# Mutating a nanobody against a Bacillus general stress protein

The starting design was a 123-residue nanobody (VHH) modelled against a general stress protein from Bacillus, or possibly one domain of it.

Target: MNRAESIKIGEKSMTLKNLIELYRLCRSAQHQLYICTKKTMCKIKDLLELEMFRMSNREKECLIVIEGKEAETLIRKAKSIVYQTNVQ

Starting nanobody: QVQLQESGGGLVQAGGSLRLSCAASGRISSDYSMGWFRQAPGKEREFVTAINLSDGSTNYADSVKGRFTISRDNAKNTAYLQMNSLKPEDTAVYYCAGWVFAAGIGSRNGFYWGQGTQVTVSS

Modelled complex:
Amino acid sequence: MNRAESIKIGEKSMTLKNLIELYRLCRSAQHQLYICTKKTMCKIKDLLELEMFRMSNREKECLIVIEGKEAETLIRKAKSIVYQTNVQ
Amino acid sequence: QVQLQESGGGLVQAGGSLRLSCAASGRISSDYSMGWFRQAPGKEREFVTAINLSDGSTNYADSVKGRFTISRDNAKNTAYLQMNSLKPEDTAVYYCAGWVFAAGIGSRNGFYWGQGTQVTVSS
């Protein structure tokens, strides 16, 4: 059984840009990404699933869940993605 | 920390019924959700159903609507999955999951898997 780590994010952090970056982070590290609401959990298998979640979601908060051997490291990176200003 | 204890799996003929339970122990907030995923051989783990323990709201995958019912016993921090009209395609390992929304935005809220229980539906 792999480790699962999570972080709660708000509606303002659920931007398309942030969600794509989260997906890419997890895919490149061969980790599973899930997005949970109070009554559902979506396994994000590809960008289509991500867009379907984004378009259908009505919740003000969600839980980002990363599953894999390095989940603790990746969840910290995920926090940086969603709560840091882009300084390009 | 939260631990999930699953029970209730087994072998049943098509058309039969089984009831799964998932008991959470440890520190449980009032805004806690529990649910099930399943994984059939050679397939990816898929969502089945979930319930929010605080307000009782539920969600079901389309493939199980009308046949499966999730319920709760908050005194025991336990969710139950009643599976009726079982079909061979319901054969899978069923994993309980639990997650919480009690802490503020940015905090790590905890998400937990159970160990899984086998459900086998013979034709």

Numbering runs sequentially along each chain, without an antibody scheme. The structures and effects on binding described here all came from computation rather than experiment.

The nanobody's CDR3 lay along a target strand, making backbone hydrogen bonds to Ser6 and Lys8, while its Trp99, Phe101 and Phe111 covered the surface around the target's Cys36 and Leu63. CDR1 and CDR2 met the target's loop from Thr37 to Thr40. In the framework, Glu44 and Arg45 formed salt bridges with the target's Lys43 and Glu67.

1. The p.Ile105Met mutant was predicted to bind worse. In CDR3, isoleucine had rested against the target's Ile9, Gly10 and Tyr83, whereas methionine reached only Tyr83. A branched side chain probably fitted this stretch of strand better than a flexible, linear one.

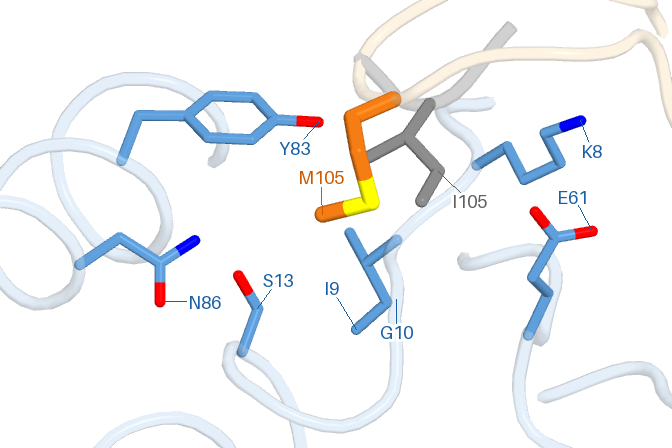
The p.Ile105Met site with target Ile9, Gly10 and Tyr83, showing the old side chain in gray, the new one in orange and target residues in blue. Dashes in these pictures mark polar contacts in a single prediction; some don't hold up in repeat predictions, and the text doesn't count them.

2. Next door, p.Gly106Ala was predicted to impair binding. The glycine backbone had hydrogen-bonded to the target's Lys8 backbone and to Tyr83, but alanine held no lasting contact. The loop may need a conformation here that glycine adopts more easily.

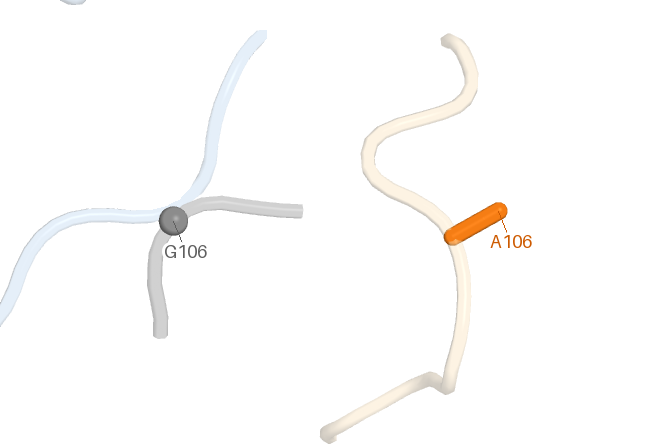
The p.Gly106Ala site, with the old binder overlaid on the new pose and no target residue near enough to draw.

3. With p.Val100Asp, the nanobody was predicted to bind better, and this mutant became the parent sequence. Both side chains at this CDR3 position only grazed the target's Leu63, so direct contact did not explain the gain. Farther away, framework Phe37 picked up the target's Tyr34, and Arg45 added a backbone hydrogen bond to the target's Lys43.

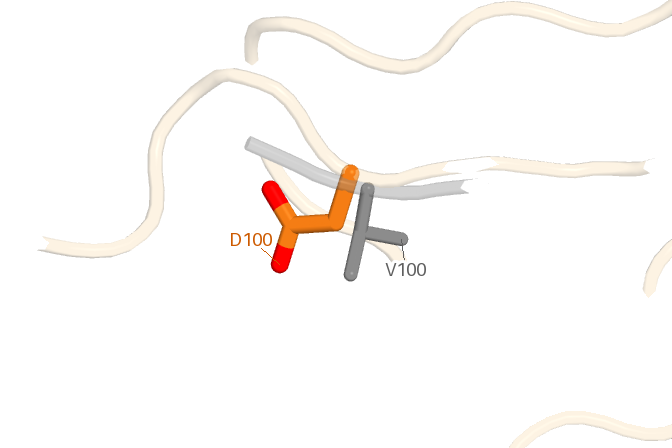
The p.Val100Asp site, with no target residue within drawing range.

4. The CDR3 pair p.Phe101Leu + p.Phe111Val was much less likely to bind, by the model. Leu101 gained the target's Leu63 but gave up packing against Lys8, Glu61 and Cys62. Val111 kept the target's Met41 and Val65 while losing Ala4, Cys36 and a backbone bond to Ser6. Smaller side chains probably left the surface poorly covered, though neither mutation could be blamed individually.

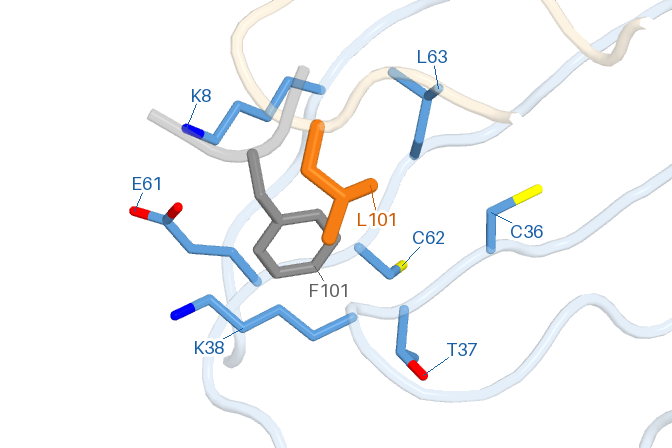
The p.Phe101Leu site among target Lys8, Thr37, Lys38, Glu61, Cys62 and Leu63.

5. In CDR1, p.Ser33Asn was predicted to bind worse. Asparagine preserved serine's hydrogen bond to the backbone of the target's Lys38, but the nanobody's Asn59 lost its bond to the target's Thr40, and Phe37 slipped off the target's Tyr34. The larger side chain may have shifted how the nanobody sat.

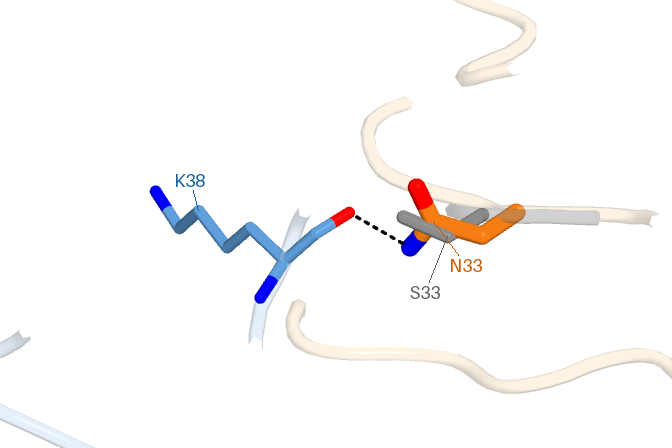
The p.Ser33Asn site beside target Lys38.

6. The p.Phe101Trp mutation left predicted binding about the same, so it was not kept. Tryptophan retained all of phenylalanine's contacts and extended to the target's Cys36 and Glu59. There was apparently room for a larger ring, but the extra coverage brought no clear benefit in this parent sequence.

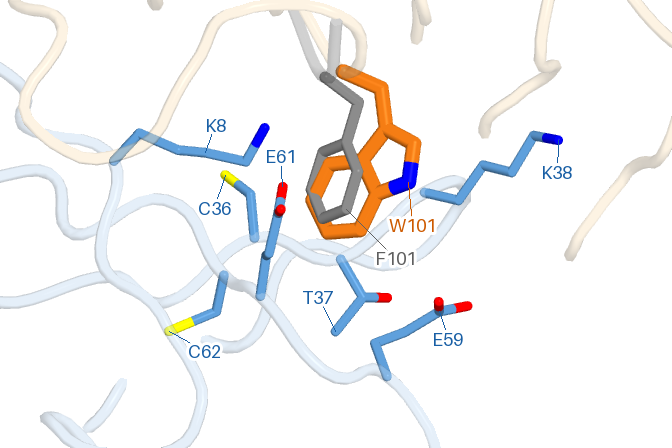
The p.Phe101Trp site with target Lys8, Cys36, Lys38, Glu59 and Glu61.

7. The p.Trp99Val mutation was predicted to improve binding and joined p.Val100Asp in the parent sequence. At the start of CDR3, valine still touched the target's Cys36, Met41 and Leu63, although tryptophan's hydrogen bond to the Thr37 backbone was gone. The nanobody's Phe47 and Ala50 now reached the target's Met41, and Asn52 bonded to the target's Lys38 backbone. Removing bulk may have let the surfaces settle closer together.

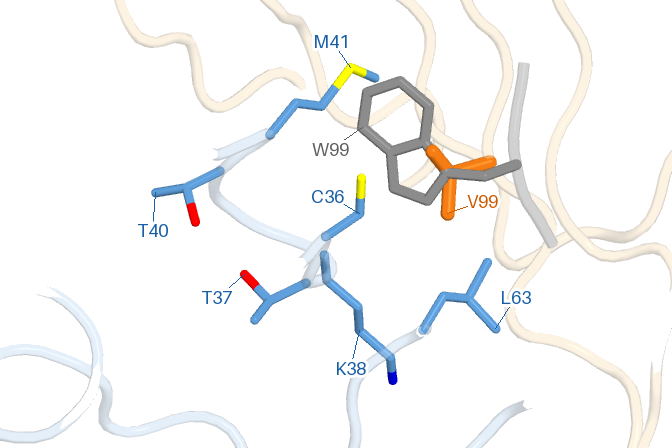
The p.Trp99Val site with target Cys36, Thr37, Met41 and Leu63.

8. Predicted binding was essentially unchanged by p.Ala103Ser, which was not carried forward. This CDR3 residue bonded to the target's Lys8 through its own backbone in both versions, and the added hydroxyl found no target partner.

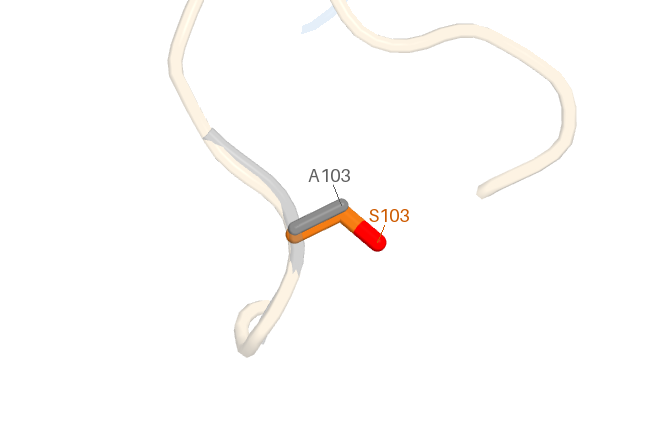
The p.Ala103Ser site, with no target residue close enough to show.

9. The p.Gly35Arg mutant was predicted to bind far worse. This CDR1 glycine had only brushed the target's Met41, while arginine hydrogen-bonded to the backbone of Thr37, Lys38 and Thr40. Meanwhile, the nanobody's Asp31 stopped packing on the target's Lys38, and Ser33 lost its bond there. A long, positive side chain probably crowded this lysine-bearing loop despite the new bonds.

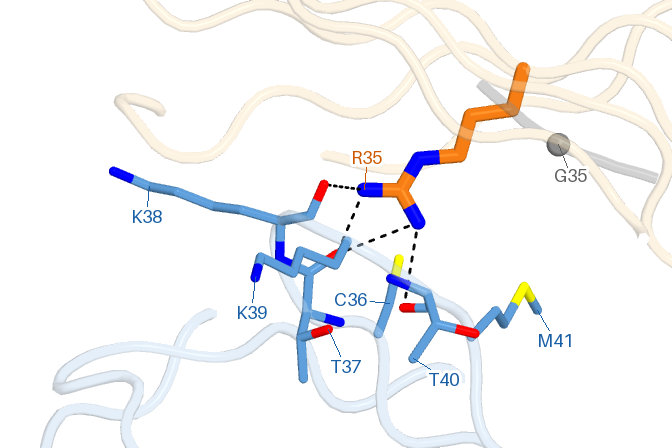
The p.Gly35Arg site facing target Thr37, Lys38, Thr40 and Met41.

10. In CDR2, p.Asn52Trp made the nanobody less likely to bind, by the model. Like asparagine, tryptophan bonded to the target's Lys38 backbone, and it added a bond to Thr37 and packing from Lys38 through Met41. However, the nanobody's Ser33 lost its hydrogen bond, suggesting that the ring disturbed the existing fit.

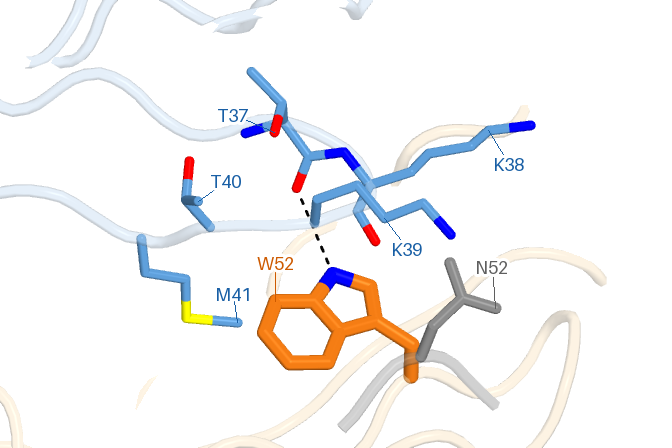
The p.Asn52Trp site against target Thr37, Lys38, Lys39, Thr40 and Met41.

11. At the same position, p.Asn52Gly was also predicted to bind worse. Glycine lost the hydrogen bond and scarcely reached the target's Lys38, and some CDR3 contacts with the target strand disappeared too. Taken with the tryptophan result, this suggested that a modest polar side chain suited the site.

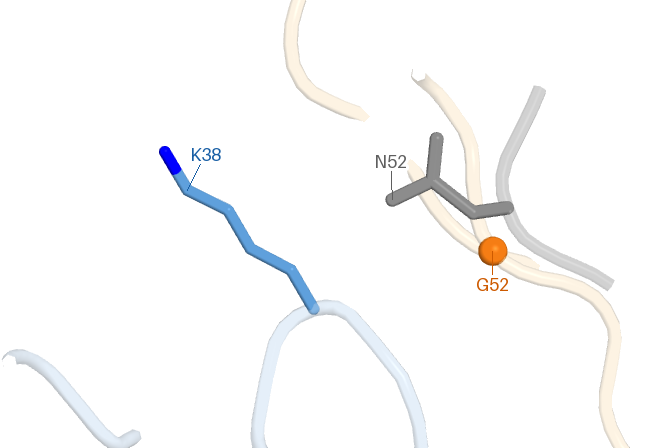
The p.Asn52Gly site near target Lys38.

12. The CDR3 combination p.Phe101Asn + p.Asn109Tyr was predicted to impair binding severely. Asn101 gained a hydrogen bond to the target's Lys38 backbone but lost phenylalanine's packing on Cys36, Thr37 and Leu63. Tyr109 lacked its predecessor's backbone bond to the target's Ser6. Either loss could have mattered, and their effects were not separated.

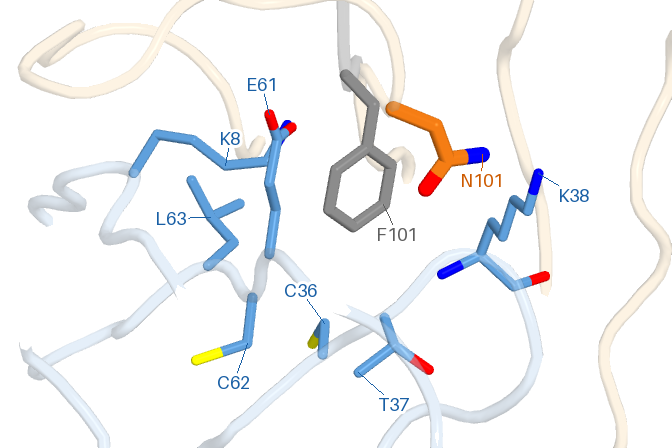
The p.Phe101Asn site with target Lys8, Cys36, Thr37, Lys38 and Leu63.

13. Also in CDR3, p.Gly104Ala + p.Asn109Ile was predicted to bind much worse. Position 104 hardly touched the target's Lys8 before or after. Ile109 kept backbone bonding to the target's Ser6 and added packing on Leu63, but neighbouring Arg108 lost its hold on the target's Ser6 and Ile7. Either mutation might have distorted the loop.

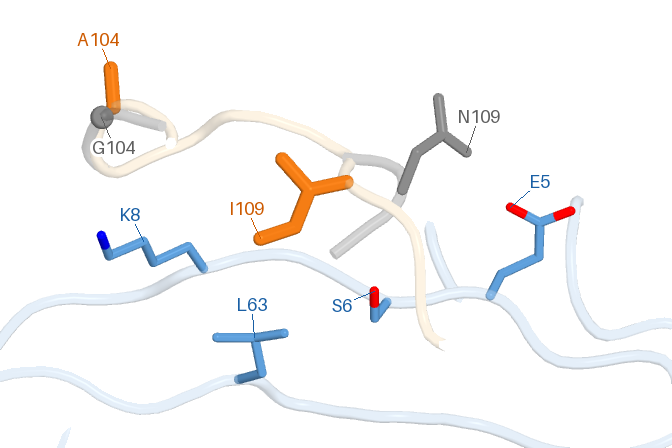
The p.Gly104Ala + p.Asn109Ile sites with target Glu5, Ser6, Lys8 and Leu63.

14. The p.Phe111Tyr mutant was far less likely to bind, by the model. Near the end of CDR3, tyrosine stayed against the target's Cys36 and Val65 but lost phenylalanine's packing on Ala4 and its backbone bond to Ser6. This largely nonpolar site probably accommodated the extra hydroxyl poorly.

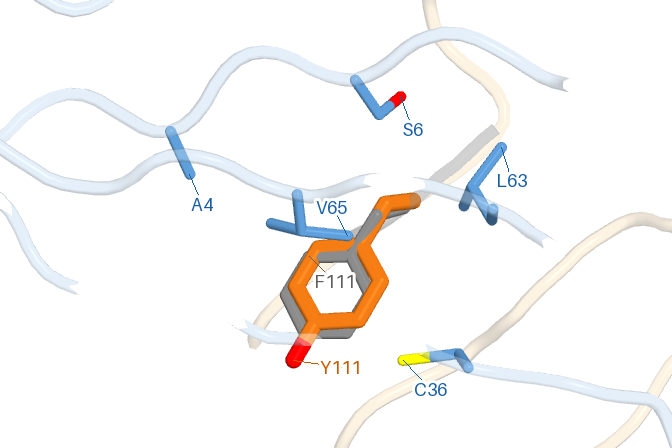
The p.Phe111Tyr site among target Ala4, Ser6, Cys36 and Val65.

15. The p.Ser107Gly mutation was predicted to weaken binding. Serine had paired backbone to backbone with the target's Lys8, whereas glycine made only glancing contact with Lys79. The nanobody's Ala103 and Ile105 also lost contacts with the strand, so added flexibility may have let CDR3 shift.

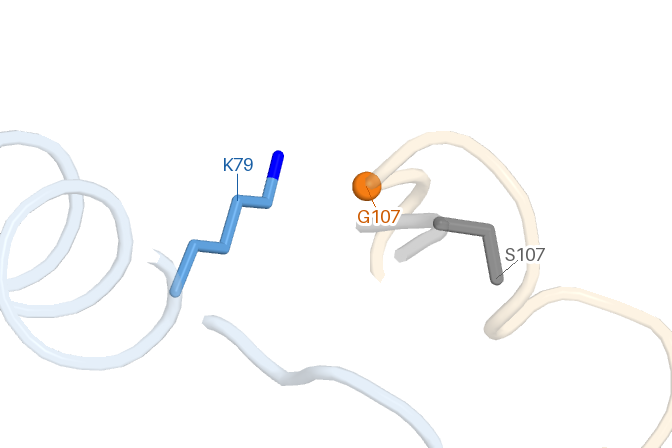
The p.Ser107Gly site near target Lys79, with the old binder overlaid on the new pose.

16. The CDR3 pair p.Val99Thr + p.Phe101Trp was predicted to bind better and became the parent sequence. Threonine, similar in shape to valine, kept the target's Cys36 and Leu63 but released Met41. Trp101 retained phenylalanine's contacts and added packing on the target's Lys8, Glu61 and Cys62. Tryptophan had been neutral beside Trp99 and may have benefited from a smaller neighbour, but threonine was never tried alone, so the credit belonged to the pair.

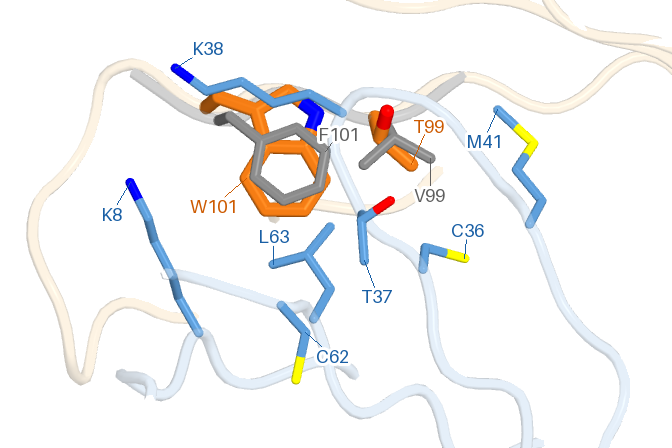
The p.Val99Thr + p.Phe101Trp sites with target Lys8, Cys36, Met41, Cys62 and Leu63.

That mutant was the best overall, carrying p.Trp99Thr + p.Val100Asp + p.Phe101Trp relative to the start. It was predicted to bind far better than the starting design, with a confidently modelled interface.

Final nanobody: QVQLQESGGGLVQAGGSLRLSCAASGRISSDYSMGWFRQAPGKEREFVTAINLSDGSTNYADSVKGRFTISRDNAKNTAYLQMNSLKPEDTAVYYCAGTDWAAGIGSRNGFYWGQGTQVTVSS

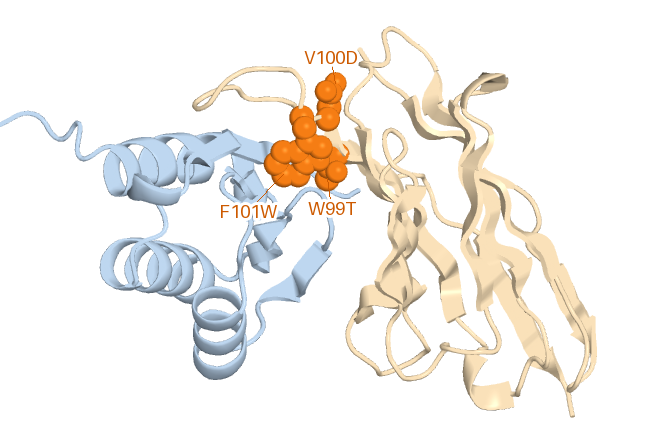
The whole final complex, with the target in pale blue, the nanobody in pale orange and side chains differing from the start as orange spheres.

For this target, the predictions favored a CDR3 whose backbone followed the strand at Ser6 and Lys8, with Gly106 and Ser107 left intact and branched Ile105 alongside. Over the target's Cys36 and Leu63, they favored a small, branched residue at nanobody position 99 and an aromatic at 101, with Phe111 covering the target's Ala4 and Val65. Asp100 helped for reasons the contacts left unclear. Facing the target's Lys38 loop, the nanobody's Ser33, Gly35 and Asn52 were best left small or modestly sized. The final model also retained salt bridges from the nanobody's Asp31, Glu44, Arg45 and Arg108, though these were never tested by mutation.

The predictions argued against added bulk beside the target's Lys38 loop, removal of the side chain at nanobody position 52, a hydroxyl on the ring at 111, and changes that loosened the backbone pairing. Extra contacts at a mutated residue often failed to help when its neighbours lost theirs.